Antibody replacements against an anti-sigma factor antagonist

The target is an anti-sigma factor antagonist from Bacillales, possibly one domain of it: MADINQIDDIVVVTLAGELDNLQANRIRSTISSSIFTGKVRGIIWDLSRLGFMDSAGIGLILGRMRDLAPYNGETFIINPSPTMEKIFNFSGLGSNIRHGSVESVIGEIGGVLYEK

The starting antibody Fv (numbered sequentially along each chain, with H: for heavy, L: for light and no prefix for target residues): VH: QVQLVQSGAEVKKPGSSVKVSCKASGYTKTSKNMNWVRQAPGQGLEWMGWINTQFGFEYYNPKFKGRVTITADKSTSTAYMELSSLRSEDTAVYYCARNFAISAMAYWGQGTTVTVSS VL: DIVMTQSPDSLAVSLGERATINCRSSQSLAPSRRGYFYEWYQQKPGQPPKLLIYKASKRASGVPDRFSGSGSGTDFTLTISSLQAEDVAVYYCFHSQYPPRTFGGGTKVEIK

Computed backbone of the complex, before any changes:
């Protein structure tokens, strides 16, 4: 089950249960279309309720990072399970992990990235 | 402090290719995009493309699509720009530039002069 | 592609006087919550470009207070409040708000 919500220039993807290939393809299509409008500068993947994500799910995240790069977009993964956190670290995504609320990560994007 | 040192000047014939290197040294705490910018004699600056050195994502100015290839070698901290099918209007100084933040190119190489002449 | 049109192409200003450089984009540049991805670069003869202004209005490290940037939408301005001899250069606007990233055509600033 996936919920996709846009708050200003941030897309929040909330995943619950299991992410299968059908859901991943639908999410990819939706998010890429939003990115290409030029009005998306960040994606937050809320994994607080996600039980499992396979290699297709990781590819989904990496592919959207590539789509965002020309737009100077940022990607965060929040509240992964300890098992998933290890997998993200092996995939080079460790620095994109946050633990906390969607609201606190939105605040980080809005404030920290423009403050040096 | 980041320092960018580019390969030396090149003289090329039309139809050939050129590959310019850009070696980065010094400490940086964050992964930065390496940009390539050129400047023809007496002309303005022209952004050619970049590479994200962490994930290998590449993005090119469509003006150069099909002729430019940007690569990076993490083991040597070196980025490369290769321009193929050279024409006389490709005569320019080629710069590498690294961002200090998301988009601002704060660190520039010394430039590499490429001359395309028959 | 977003075309960045600078005006004037060249500008002669007396020492200590104000220099104003305009840059217009072919499309409105909408700010994000992170501001503008918009810079000004200075280039002196025989040298690489140097970053002056980022986020449309923030001075880069070591840039004197006489340089300021402002603007929104399609119209952005670089101002040198009191021109000094070392400010003789070509100035370029640059955006990375939307792909592809593009420079303006440049404005040459000279002493009158």

All structures and outcomes here come from computer prediction, with nothing measured in a laboratory.

Step 1. Problem: Does H:Gln54 to Lys weaken or strengthen association with the target? Solution: It is predicted to strengthen it. In CDR-H2, the glutamine only grazes Gly92 and Ser95, whereas lysine hydrogen-bonds to Ser95 and the Gly92 backbone. Its longer reach probably brings a donor within range of both, outweighing a lost hydrogen bond between L:Arg34 and the Arg41 backbone. This design becomes the running best.

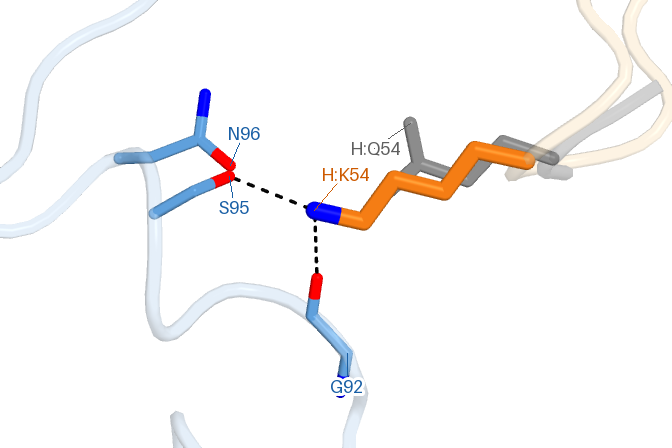
H:Gln54 to Lys near Gly92, Ser95 and Asn96, with the old side chain gray, the new one orange and target residues blue. Dashes in these pictures mark polar contacts in a single prediction; only those that persist from model to model count as bonds in the text.

Step 2. Problem: Is H:Phe57 to Val worth making? Solution: Probably not; binding is predicted to fall steeply. This CDR-H2 phenylalanine rests against Met65 and Arg66 on a target helix. The valine variant yields no reliable model of the complex, so its contacts cannot be read, but a small branched group plausibly cannot stand in for a broad aromatic face. The running best keeps H:Phe57.

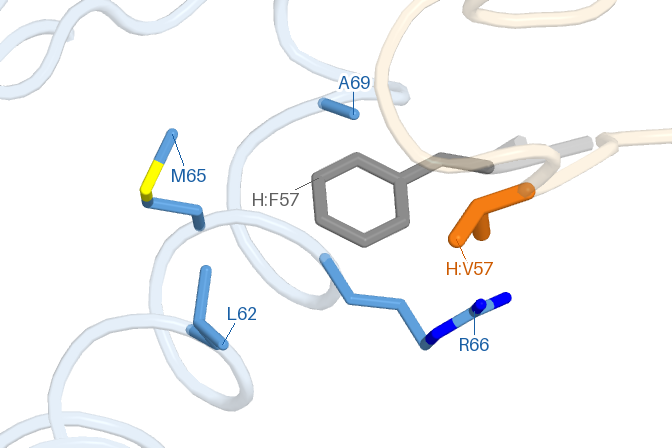
H:Phe57 to Val, laid onto the earlier design's pose, near Leu62, Met65, Arg66 and Ala69.

Step 3. Problem: Is complex formation favoured or disfavoured by H:Ile102 to Arg? Solution: Favoured, according to the prediction. The isoleucine in CDR-H3 simply leans on Asn72. Arginine hydrogen-bonds to the backbone of Asn72 and Gly73 and lies against Glu74. Backbone oxygens beside an acidic residue are likely a better match for a positively charged donor than for a hydrocarbon. The replacement joins H:Lys54 in the running best.

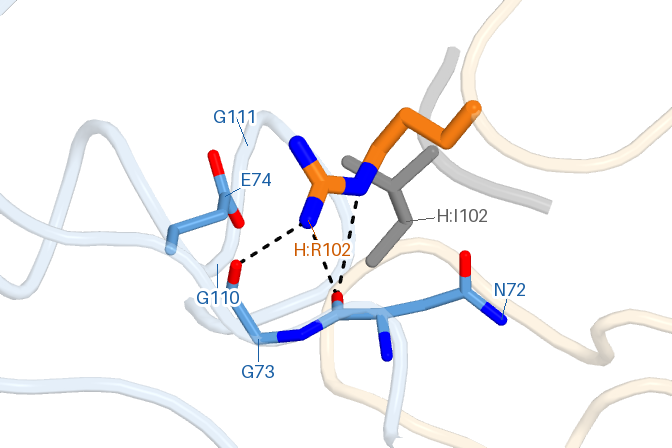
H:Ile102 to Arg near Asn72, Gly73 and Glu74.

Step 4. Problem: Does L:Ser32 to Thr weaken or strengthen association? Solution: Neither, to judge by the model. The serine in CDR-L1 sits against Arg41, while threonine only brushes that residue and the stretch from Gly110 to Leu113. L:Arg33 also loses its packing against Asp9, and L:Tyr98 its contact with Tyr71. The added methyl group seems to find nothing useful to fill, and the running best is unchanged.

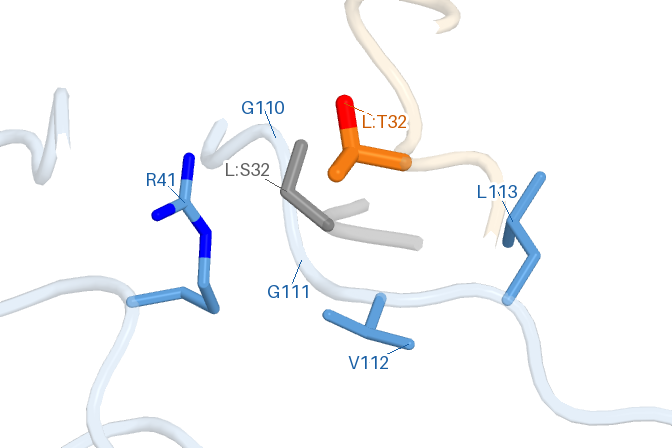
L:Ser32 to Thr near Arg41 and the stretch from Gly110 to Leu113.

Step 5. Problem: Would H:Phe55 to Asp pay off? Solution: Probably not; a large loss of binding is predicted. This CDR-H2 ring nestles among Leu62, Met65, Gly92 and Leu93, and aspartate reaches only Met65. The binder shifts, and H:Lys54 lets go of Gly92. New contacts appear, from H:Asn33 and H:Trp50 to Asn72 and a salt bridge from H:Glu58 to Arg66, but they apparently cannot offset putting a short, charged group on a hydrophobic patch. H:Phe55 stays.

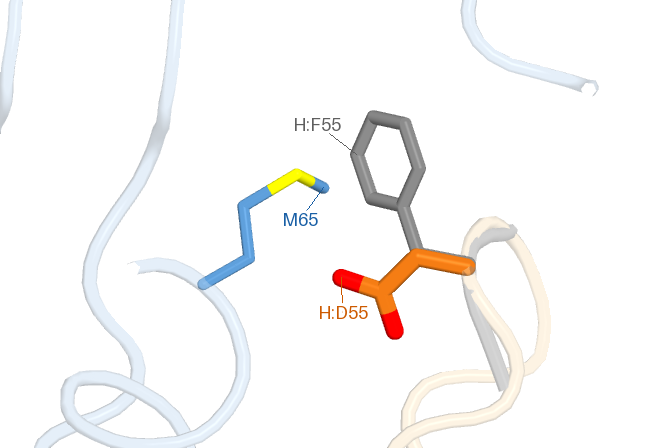
H:Phe55 to Asp near Met65, with the old binder laid onto the new pose.

Step 6. Problem: Is complex formation favoured or disfavoured by L:Arg33 to Ile? Solution: Disfavoured, the model indicates. From CDR-L1, the arginine forms salt bridges with Asp8 and Asp9 and packs against Asp9, Ile10 and Ile109. Isoleucine retains only Ile109. This site mixes acidic and nonpolar groups, so it probably suits a long side chain with a positive tip, and isoleucine lacks both the reach and the charge. The running best keeps L:Arg33.

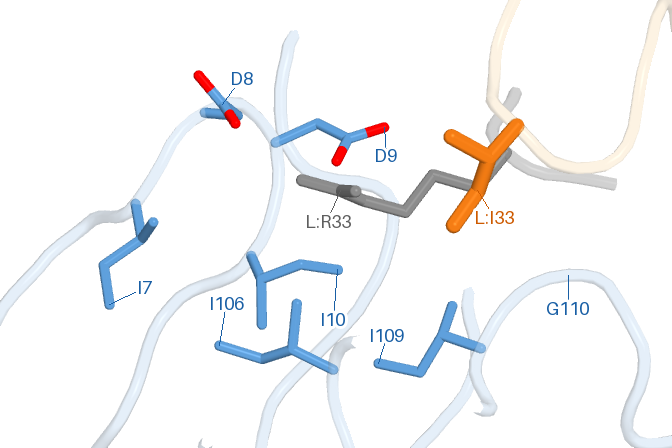
L:Arg33 to Ile near Asp8, Asp9, Ile10 and Ile109.

Step 7. Problem: Does L:Phe37 to His weaken or strengthen association? Solution: It is predicted to do neither. Both rings lie against Asn72 from CDR-L1, and the only contact lost is the packing of L:Arg33 on Asp9. With a polar amide as its partner, this position may be served equally well by a smaller, more polar ring. The replacement is not carried forward.

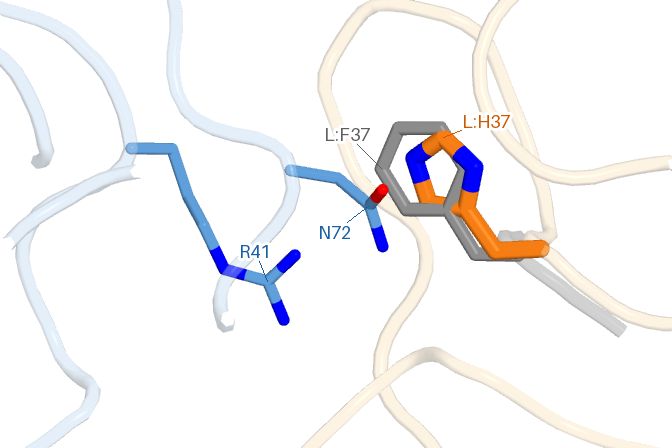
L:Phe37 to His near Arg41 and Asn72.

Step 8. Problem: Is H:Phe57 to Leu worth making? Solution: Probably not; predicted binding drops sharply. As with valine, the model cannot place the variant on the target with confidence. Leucine is larger than valine and strongly hydrophobic, which suggests that Met65 and Arg66 need more than a greasy partner. A flat ring can lie along methionine and arginine side chains in a way that a branched one cannot. The running best stands.

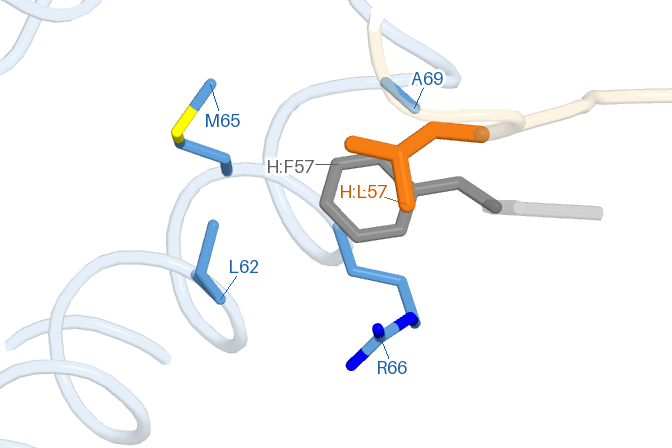
H:Phe57 to Leu near Leu62, Met65, Arg66 and Ala69.

Step 9. Problem: Is complex formation favoured or disfavoured by H:Phe55 to Tyr? Solution: Disfavoured in the prediction, though less severely than by aspartate. Tyrosine holds on to Leu62 and Met65 and hydrogen-bonds to the Gly92 backbone, but no longer packs against Gly92 or Leu93. L:Tyr98 also loses Gly38 and Tyr71, and L:Arg33 its packing on Asp9. The patch seems to prefer a wholly nonpolar ring, even when a hydroxyl finds a partner. H:Phe55 is retained.

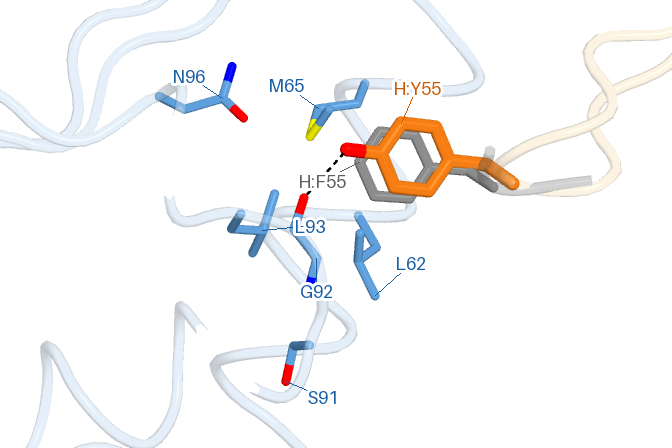
H:Phe55 to Tyr near Leu62, Met65, Gly92 and Leu93.

Step 10. Problem: Does H:Phe57 to Met weaken or strengthen association? Solution: It is predicted to weaken it greatly. Methionine keeps Met65 and Arg66 and even adds Leu62, but the binder settles in a different pose, where L:Arg34 gains a salt bridge to Asp9 and L:Tyr98 leaves Tyr71. The contacts alone do not explain so large a fall. Together with valine and leucine, the result suggests that the rigid ring helps set the binder's orientation. The running best keeps it.

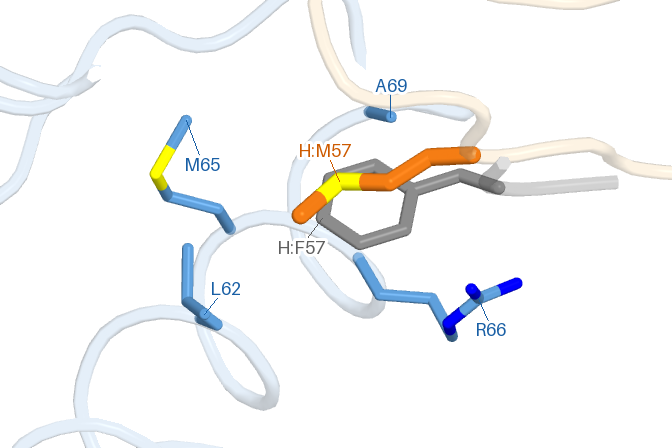
H:Phe57 to Met near Leu62, Met65, Arg66 and Ala69.

Step 11. Problem: Would L:Pro99 to Gln pay off? Solution: Probably not; binding is expected to fall a long way. The proline in CDR-L3 fits against Pro70 and Tyr71, and glutamine keeps only Pro70. Its neighbours suffer too: the L:Gln97 backbone loses its hydrogen bond to Arg41, and L:Tyr98 loses Tyr71. Because proline restricts the backbone, it may be holding this whole loop in shape. L:Pro99 remains.

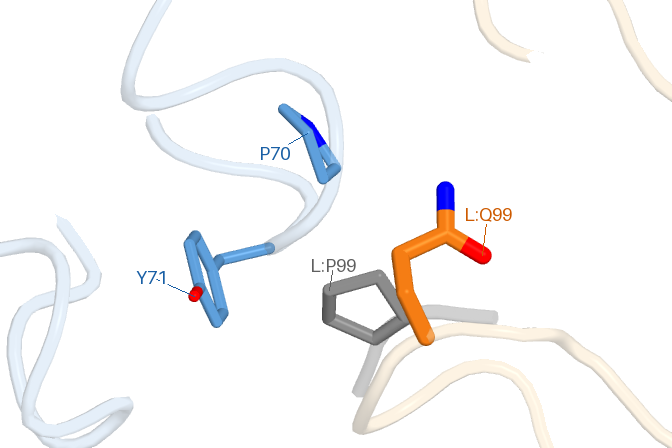
L:Pro99 to Gln near Pro70 and Tyr71.

Step 12. Problem: Is complex formation favoured or disfavoured by L:Arg101 to Tyr? Solution: Favoured, the model predicts. The arginine in CDR-L3 hydrogen-bonds to Asn72. Tyrosine instead bonds to the Pro70 backbone and packs against that proline, while L:Tyr98 gives up Tyr71. Aromatic rings pair well with proline, so combining that packing with a hydrogen bond probably accounts for the gain. L:Tyr101 joins H:Lys54 and H:Arg102 in the running best.

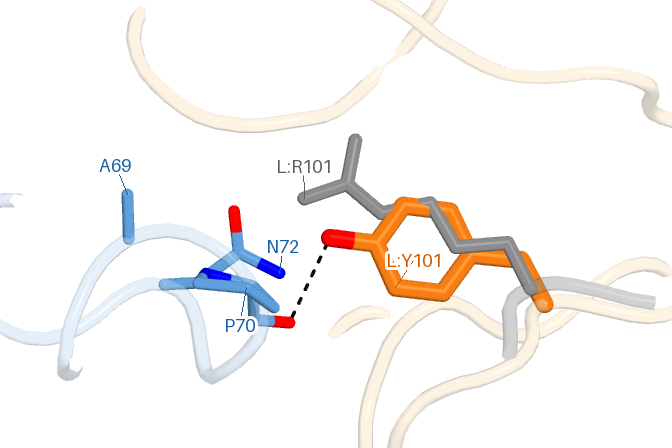
L:Arg101 to Tyr near Ala69, Pro70 and Asn72.

Step 13. Problem: Does H:Lys32 to Arg weaken or strengthen association? Solution: Neither, as modelled. At this CDR-H1 position, neither side chain makes lasting contact with the target, and the charge is conserved, so there is likely little for the target to sense. L:Tyr98 slips off Gly38 without evident cost. The running best is unchanged.

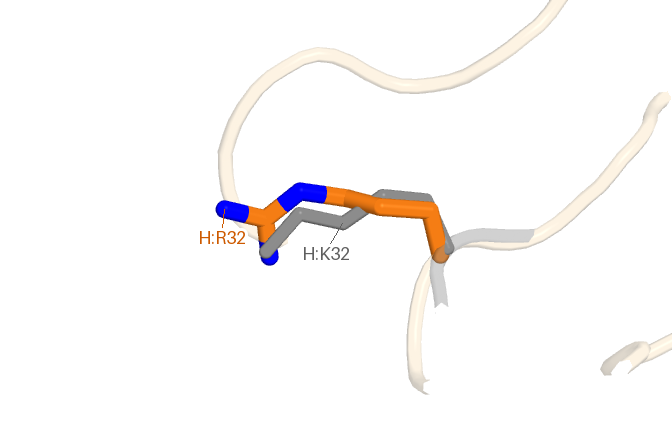
H:Lys32 to Arg, with no target residue close enough to be drawn.

Step 14. Problem: Is H:Asn33 to Arg worth making? Solution: Not for binding; essentially no change is expected. The asparagine in CDR-H1 has no stable target contact, whereas arginine hydrogen-bonds to Asn72 and the Ala69 backbone, and L:Arg34 picks up Gly110. Meanwhile, L:Arg33 loses its salt bridges to Asp8 and Asp9 and its packing on Asp9. The gains and losses may simply cancel. The running best keeps H:Asn33.

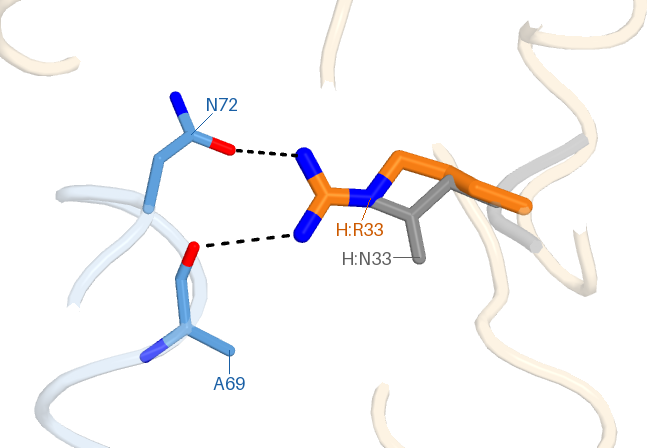
H:Asn33 to Arg near Ala69 and Asn72.

Step 15. Problem: Is complex formation favoured or disfavoured by L:Pro31 to Leu? Solution: Neither; it is predicted to be about the same. This CDR-L1 proline makes no consistent contact with the target, and leucine merely skims Leu113, probably too lightly to matter. Unlike L:Pro99, this proline appears replaceable, but the running best stays as it is.

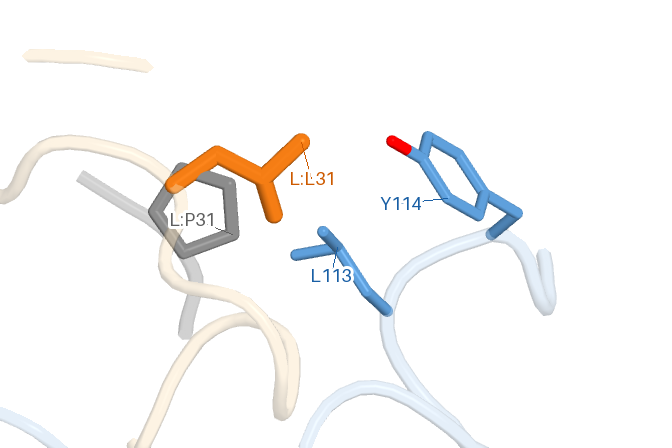
L:Pro31 to Leu near Leu113 and Tyr114.

The best design overall carries H:Gln54 to Lys, H:Ile102 to Arg and L:Arg101 to Tyr. It is predicted to bind far better than the starting design, with a confidently modelled interface.

Its sequence is: VH: QVQLVQSGAEVKKPGSSVKVSCKASGYTKTSKNMNWVRQAPGQGLEWMGWINTKFGFEYYNPKFKGRVTITADKSTSTAYMELSSLRSEDTAVYYCARNFARSAMAYWGQGTTVTVSS VL: DIVMTQSPDSLAVSLGERATINCRSSQSLAPSRRGYFYEWYQQKPGQPPKLLIYKASKRASGVPDRFSGSGSGTDFTLTISSLQAEDVAVYYCFHSQYPPYTFGGGTKVEIK

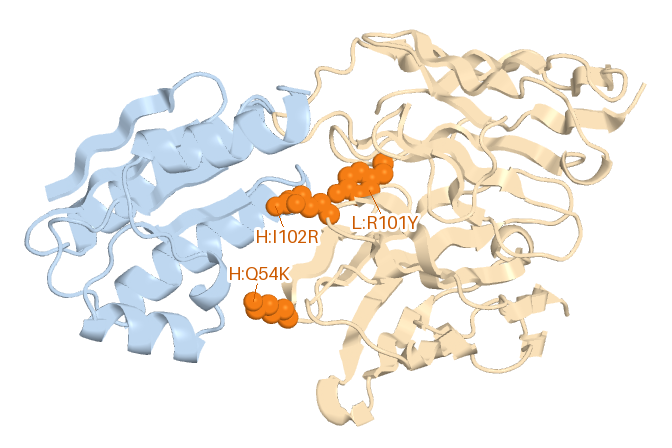
The whole final complex, with the target pale blue, the binder pale orange and side chains that differ from the start as orange spheres.

For this target, the predictions favour two phenylalanines in CDR-H2: H:Phe55 on the hydrophobic patch of Leu62, Met65, Gly92 and Leu93, and H:Phe57 against Met65 and Arg66. Along the Pro70 to Asn72 loop they favour rings, with L:Pro99 against Pro70 and Tyr71 and L:Tyr101 both packing and hydrogen-bonding at Pro70. H:Trp50 and H:Tyr59 also meet Pro70, though neither is varied here.

At the polar sites, the predictions favour long, positively charged side chains: H:Lys54 at the Gly92 backbone, L:Arg33 at Asp8 and Asp9, and H:Arg102 at Glu74, with which it forms a salt bridge in the final model. The replacements tried at H:32, H:33, L:31, L:32 and L:37 make little predicted difference.

The models argue against aliphatic side chains at H:57, a charge or hydroxyl at H:55, and giving up L:Pro99 or L:Arg33. They also caution against judging a replacement by its new contacts alone, since these can come with a shifted pose or with losses elsewhere in the interface.